The target was an anti-anti-sigma factor from Streptomycetaceae.

Target sequence: MTTSSDPRSSSSSTAPATGSVHDLLLTVRGELDYASSPELLDQAAEALHHRGESTDMAVDCQELTFIDSVGLSALLEIHRDAAAVGVAVHVTGVGPRLEKILRTTGTYTHLTGHDPTEPTD

Starting minibinder sequence: DDDIKDIIEFFIGFLEVVKEKPAKKELSPKQIRRLRRALPFLIELAEFLAKKYGGKDLKKLLKKLEKKAGENQKLVIKLFEKKKKKKK

Here is the predicted structure of the unmutated complex.
């Protein structure tokens, strides 16, 4: 009787995307450094553990206000951990300062997936 | 010039935490582990940037990072980070 006690019981998600599976999404807000990166890494591990059939993860840095070298190493670690289970990671929401850091450190293409010559968002 | 300054500031927070933190604010085990895992990356990055930009300040930064690593594994980190590319 309760078959559609919830019309969206179509399940697990309301619109399980008959289309493409949506990317896994992590959002980084504020500062990413030695103090905050453990939580981000835990969130990434959780998302990867529950990834289902997802093969892509976006790390949205639109609200990132500060990143230091430890924070960058955390993004690289997320990228590596995801690749180990078949998930491609790309950093999005790259503002001018983050772009400069990524290009200066030589990590831009690796983390964003863009050609080094392409304009950024 | 400004790029070099930005790069040095990018590293300074790490150096202050590792060098100076006598536990003014207790670091959690996760934070300590994060710092230790980041150190080899930071050394490789500093080496890359010092070669690319050549500034004296970057060379000083590299020496500080190498000193810290030497307390654990002096030049061995460089050897392992090159992975002993046995490709040859």
């Amino acid at each position: 009787m309760t078959t559609s006690s919830d019309p969206r019981s179509s399940s697990s998600s309301t619109a399980p995307a008959t289309g493409s599976v949506h990317d896994l999404l992590l959002t980084v807000r504020g500062e990413l450094d030695y103090a905050s990166s453990p939580e981000l890494l835990d969130q990434a591990a959780e998302a990867l553990h529950h990834r289902g059939e997802s093969t892509d993860m976006a790390v949205d840095c639109q609200e990132l206000t500060f990143i230091d070298s430890v924070g960058l190493s955390a993004l690289l670690e997320i990228h590596r951990d995801a690749a180990a289970v078949g998930v491609a990671v790309h950093v999005t929401g790259v503002g001018p300062r983050l772009e400069k850091i990524l290009r200066t450190t030589g990590t831009y293409t690796h983390l964003t997936g863009h050609d080094p010559t392409e304009p950024t968002d | 010039d400004d790029d070099i300054k930005d790069i040095i500031e990018f590293f300074i927070g790490f150096l202050e935490v590792v060098k100076e933190k006598p536990a003014k604010k207790e670091l959690s085990p996760k934070q300590i582990r994060r710092l230790r895992r980041a150190l080899p990356f930071l050394i490789e990055l500093a080496e890359f940037l010092a070669k690319k930009y050549g500034g004296k300040d970057l060379k000083k930064l590299l020496k500080k990072l190498e000193k810290k690593a030497g307390e654990n594994q002096k030049l061995v980190i460089k050897l392992f980070e090159k992975k002993k590319k046995k490709k040859k």

All structures and outcomes described here were computed, and none was measured experimentally.

## Mutant 1

In simulations of the complex, the D3E/E44R/Y53A mutant was predicted to bind less favorably than the starting design, which remained the working design. Binder D3 had formed a salt bridge with target K100 and binder Y53 had rested on target T104, while binder E44 had no stable contact. No reliable pose emerged, so loss of the tyrosine ring was only one possible cause.

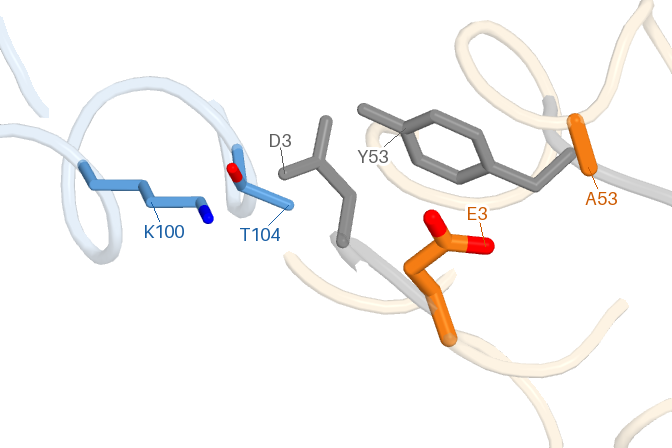
D3E and Y53A overlaid on the earlier pose near target K100 and T104, with old side chains gray, new ones orange and target residues blue. These views use one predicted model apiece and draw its polar contacts as dashes; the text goes by what most predictions agree on, which may be fewer bonds.

## Mutant 2

Once Q31D, F41M and L42N were introduced, the predicted interaction weakened. All three lay in binder helix 2, where Q31 had contacted target Y34 and A35, F41 target L72, S73 and L76, and L42 target S69. The mutant could not be placed with confidence. Polar replacements may have disrupted this helix's packing, but their effects were inseparable.

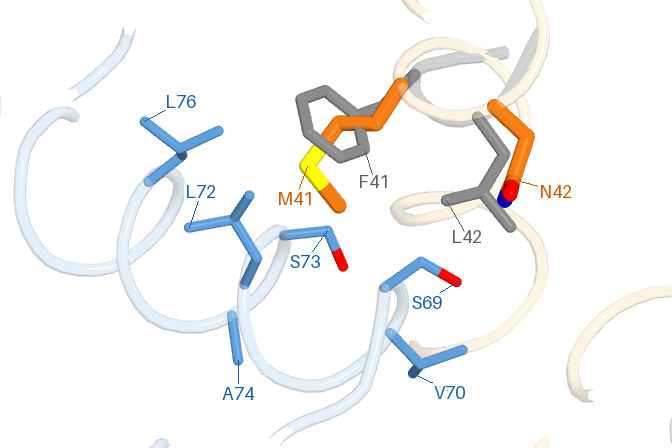
F41M and L42N overlaid on the earlier pose, near target S69, L72, S73 and L76.

## Mutant 3

In the computational screen, I7D, L42S and L45G were together predicted to weaken binding. The original binder residues had touched target T104, S69 and T105, respectively. No dependable pose resulted, plausibly because nonpolar surface was stripped from both helices and glycine tends to destabilize a helix.

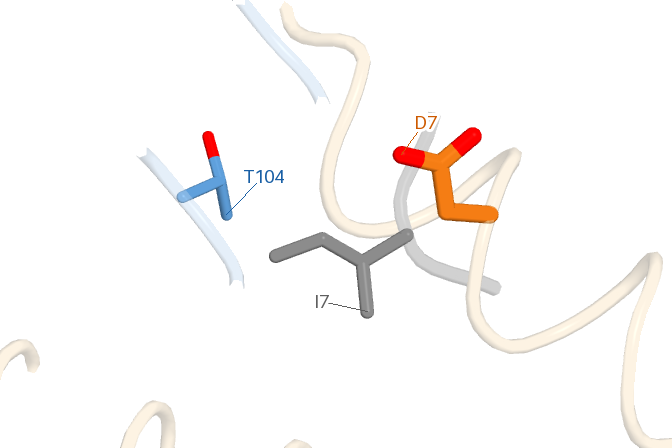
I7D overlaid on the earlier pose beside target T104.

## Mutant 4

In simulations, the F10L/F41M mutant was predicted to bind more favorably, and it became the working design. In binder helix 1, L10 gave up the phenylalanine's contacts with target I67 and L72 but retained target D68, S69 and I101, with additional backbone hydrogen bonding to S69. In helix 2, binder M41 kept target S73 and L76 and exchanged L72 for E77. Binder L42 also reached target V70, although binder L45 left target T105. Replacing the rigid rings may have let the helices settle better, but neither mutation was tested alone.

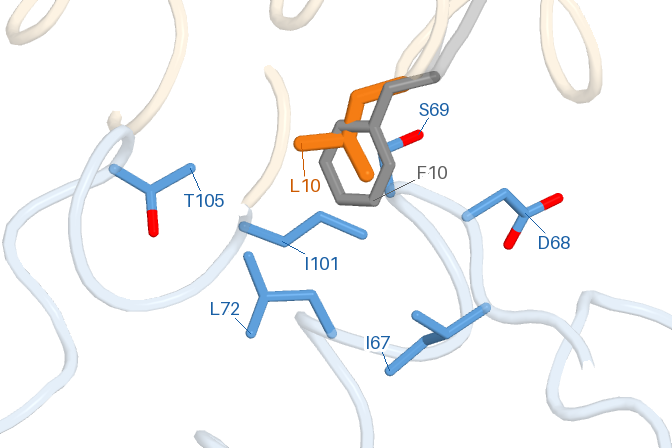
F10L among target I67, D68, S69, L72 and I101.

## Mutant 5

With D3Q, L35P and Y53F introduced, the modelled interaction weakened sharply and no pose was trustworthy. Binder D3 had lain against target T104, binder L35 against target Y34, and binder Y53 had hydrogen-bonded to the backbone of target T104. Proline could have distorted helix 2, and phenylalanine lacked the hydroxyl for that bond.

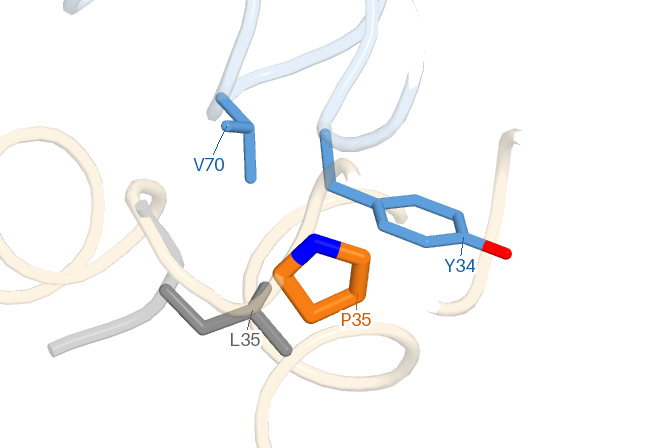
L35P overlaid on the earlier pose near target Y34 and V70.

## Mutant 6

D6S and L10I were predicted to weaken binding greatly, leaving the complex unresolved. Serine removed the charge behind the salt bridge from binder D6 to target K100. Isoleucine branches closer to the main chain than leucine, and may have crowded the site where the backbone of binder L10 bonded to target S69.

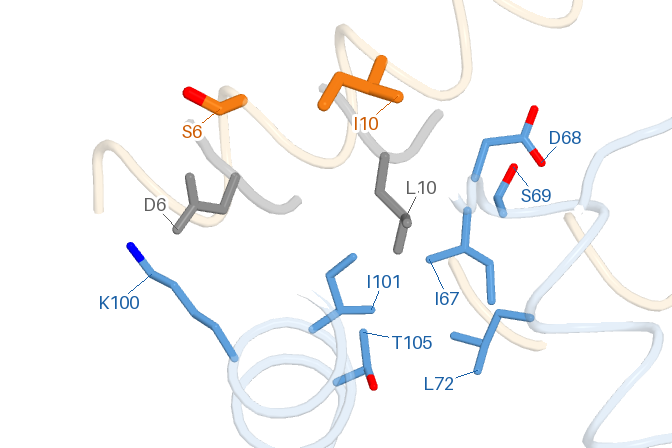
L10I and D6S overlaid on the earlier pose near target D68, S69, K100 and I101.

## Mutant 7

In simulations, the I7H/G13N/Y53Q mutant showed far less favorable predicted binding than the working design. Binder I7 had packed against target T104 and binder Y53 had bonded to its backbone, whereas binder G13 made no lasting contact. The new pose was uncertain, but polar replacements at binder positions 7 and 53 may have left that threonine poorly covered.

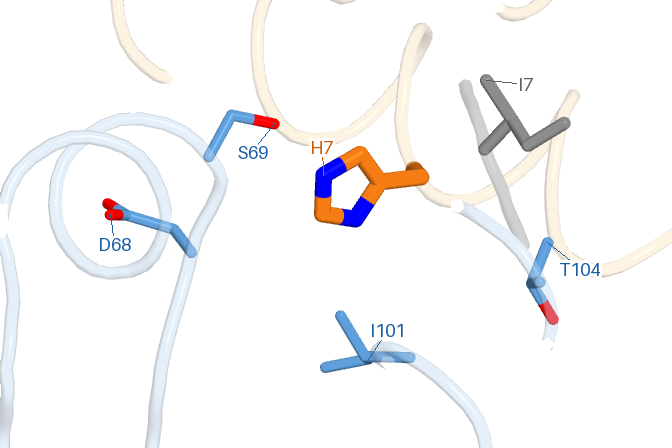
I7H with target D68, S69, I101 and T104.

## Mutant 8

Once D6N and R37H were introduced, the predicted interaction became much weaker, with no credible pose. Binder D6 had paired with target K100, and binder R37 with target E77, despite lying near the like-charged target R80. Asparagine is neutral and histidine largely so, suggesting that both salt bridges were forfeited.

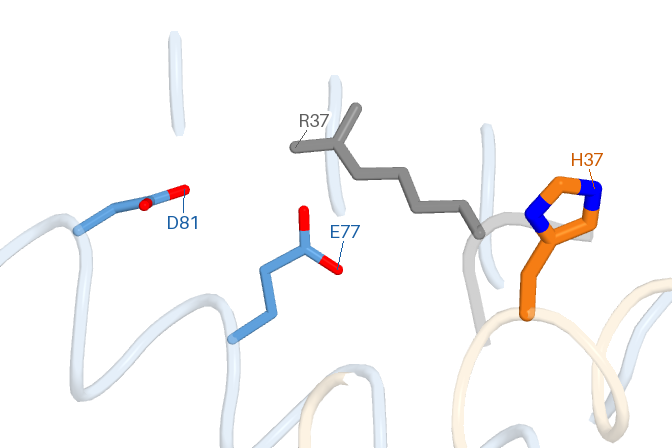
R37H near target E77 and D81.

## Mutant 9

The screen predicted that G13P, L49I and K84E would strengthen binding, and all three entered the working design. In binder helix 1, P13 met target D68, a contact glycine had lacked. Binder I49 stayed on target T105, and binder loop position 84 remained without a stable contact. Binder L45 gained target S69, L72 and L76, while binder K30 lost target P38. The gain may have reflected better seating of helix 2 as well as the proline contact.

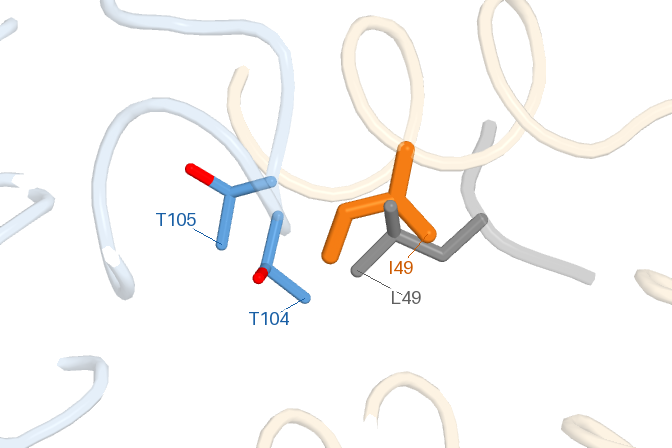
L49I beside target T104 and T105.

## Mutant 10

In simulations, the F11Y/R34L/F48A mutant was predicted to bind much less favorably. Binder Y11 still touched target S69, and binder L34 extended the arginine's contact with target P38 to target Y34, S37 and V70. However, binder A48 lost the phenylalanine's packing against target L76, T107 and H110, and binder L42 and L45 also shed contacts. The wider reach at position 34 apparently did not compensate for these losses or for the missing charge.

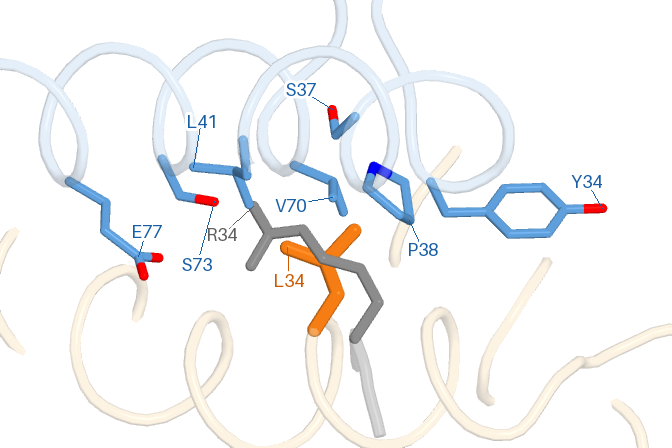
R34L among target Y34, S37, P38, V70 and E77.

## Mutant 11

With R34W, L42N and Y53A in place, the computed interaction weakened markedly. Binder W34 spread from target P38 onto target Y34, S37, L41, V70 and A74. Binder N42 hydrogen-bonded to target S69 but lost V70, binder A53 no longer reached target T104, and binder F48 left target T107 and H110. Again, broader packing at position 34 accompanied losses further along helix 2, which may have outweighed it.

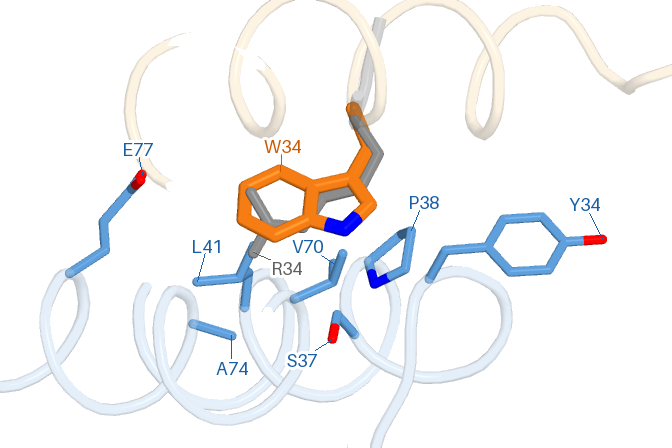
R34W among target Y34, S37, P38, L41, V70 and A74.

## Mutant 12

P13L and E44K were predicted to weaken binding substantially, and the mutant lacked a reliable pose. Binder P13 had sat against target D68, where leucine may have been too bulky. Binder E44 had only grazed target R80, but lysine would have brought a like charge near that arginine.

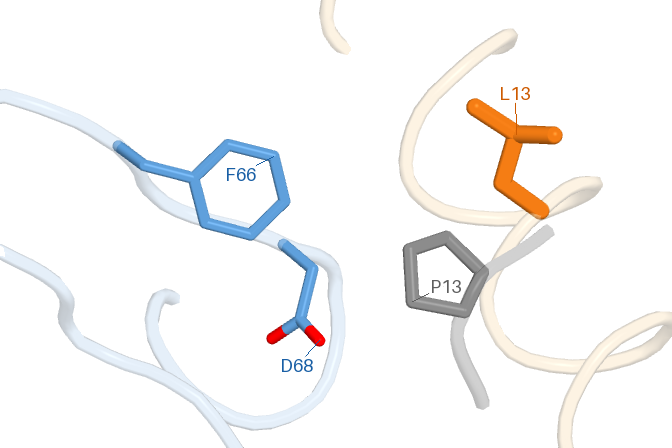
P13L overlaid on the earlier pose near target F66 and D68.

## Mutant 13

In simulations, the K30S/L45Y mutant had far less favorable computed binding and could not be positioned confidently. Binder K30 had no persistent contact in the working design, whereas binder L45 nestled among target S69, L72, L76 and T105. Tyrosine was plausibly too large for this site, just as glycine may have been too small in mutant 3.

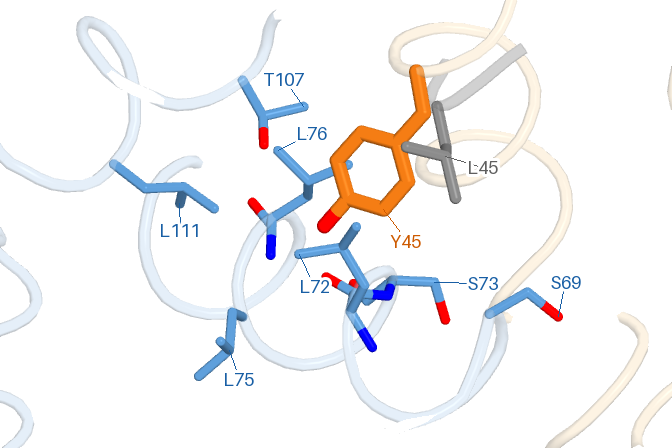
L45Y overlaid on the earlier pose near target S69, L72, S73 and L76.

## Mutant 14

Once Q31M and L42F were introduced, the predicted interaction weakened considerably. Binder M31 lost the glutamine's marginal contact with target Y34, and binder F42 touched target S69 and V70 as leucine had. Binder M41 shifted from target E77 to V70. The ring may have strained the fit, but these modest changes did not explain so large a decline.

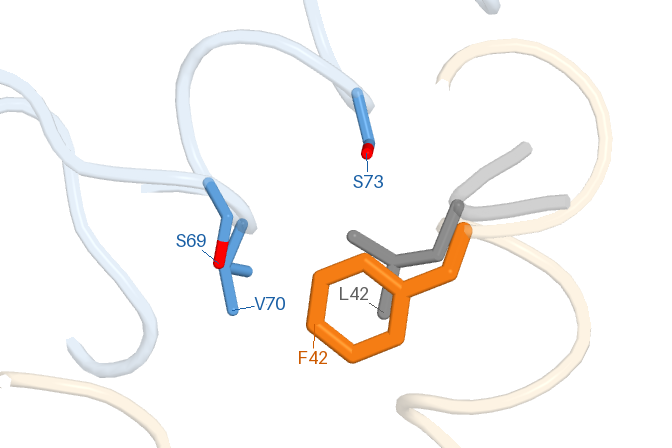
L42F beside target S69, V70 and S73.

## Mutant 15

In the screen, I7V, F14Y and M41A were predicted to strengthen binding, and this mutant became the working design. Each position kept its partners: binder V7 on target T104, binder Y14 on target V70, and binder A41 on target S73 and E77. Elsewhere, binder K30, Q31 and R34 gained target P38, A35 and V70, respectively. The smaller alanine may have let helix 2 approach more closely, although its contribution was not isolated.

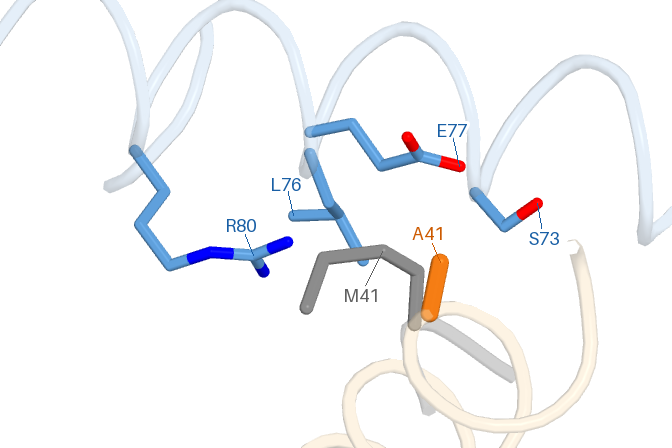
M41A near target S73, L76, E77 and R80.

## Mutant 16

In simulations, the Y14F/A41M/L42N mutant was predicted to bind much less favorably, without a dependable pose. Binder Y14 had contacted target V70, binder A41 target S73 and E77, and binder L42 target S69, V70 and S73. Because F14 and M41 had both been tolerated in earlier working designs, the polar residue at binder position 42 was the likeliest cause.

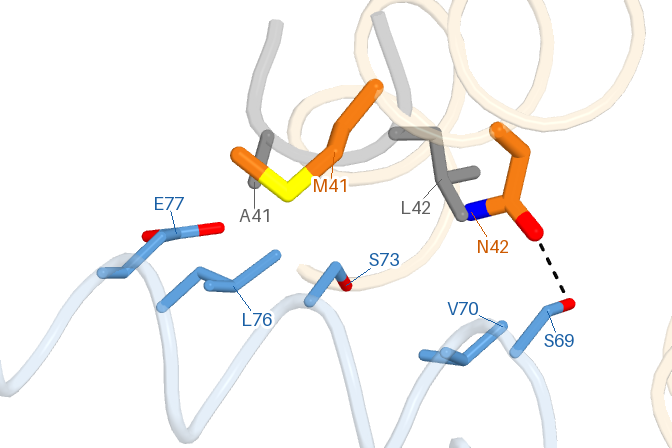
L42N and A41M near target S69, V70, S73 and E77.

## Mutant 17

With D3E, A41M and L42N introduced, the modelled interaction weakened steeply. Binder E3 remained on target T104, and binder M41 added a backbone hydrogen bond to target S73 and a contact with target R80. Binder N42 traded the leucine's packing on target S69, V70 and S73 for a hydrogen bond to S73, while binder R34 lost its own bond to that serine. The new polar bonds seemingly could not replace the leucine's nonpolar fit.

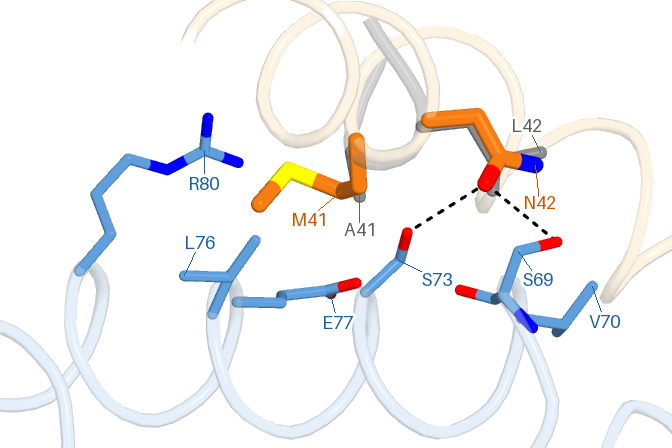
A41M and L42N near target S69, V70, S73, E77 and R80.

## Final design and target preferences

Mutant 15 was the best design overall, with a confidently modelled interface and far more favorable predicted binding than the starting design. It carried I7V, F10L, G13P, F14Y, F41A, L49I and K84E.

Final sequence: DDDIKDVIELFIPYLEVVKEKPAKKELSPKQIRRLRRALPALIELAEFIAKKYGGKDLKKLLKKLEKKAGENQKLVIKLFEKKEKKKK

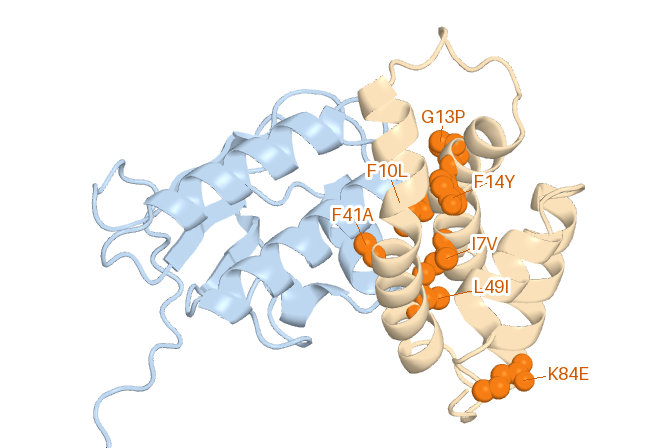
The final complex, with the target pale blue, the binder pale orange and side chains that differ from the start as orange spheres.

The predictions favored medium-sized aliphatic side chains against the target helix running from S69 to L76. Leucine suited binder positions 10, 42 and 45, with L10 also bonding to target S69 through its backbone. Every mutant that replaced L42 or L45 fared worse. Compact residues were favored nearby: valine at binder position 7, proline at 13 and alanine at 41.

Aromatic residues were favored further out, with binder Y14 on target V70, binder F48 on target L76, G106, T107 and H110, and binder Y53 bonded to the backbone of target T104. Binder V17, L27 and L35 covered target Y34. Complementary charges completed the modelled interface, pairing binder D6, K30, R34 and E44 with target K100, D42, E77 and R80, respectively.

The predictions disfavored polar or aromatic residues at binder position 42, glycine or tyrosine at 45, and polar residues at 7. They also disfavored neutralizing binder D6, R34 or R37, reversing the charge of E44, truncating F48 and replacing Y53. Because mutations were always tested in combination, these preferences were inferences, best supported where a pattern recurred, as at binder positions 42 and 53.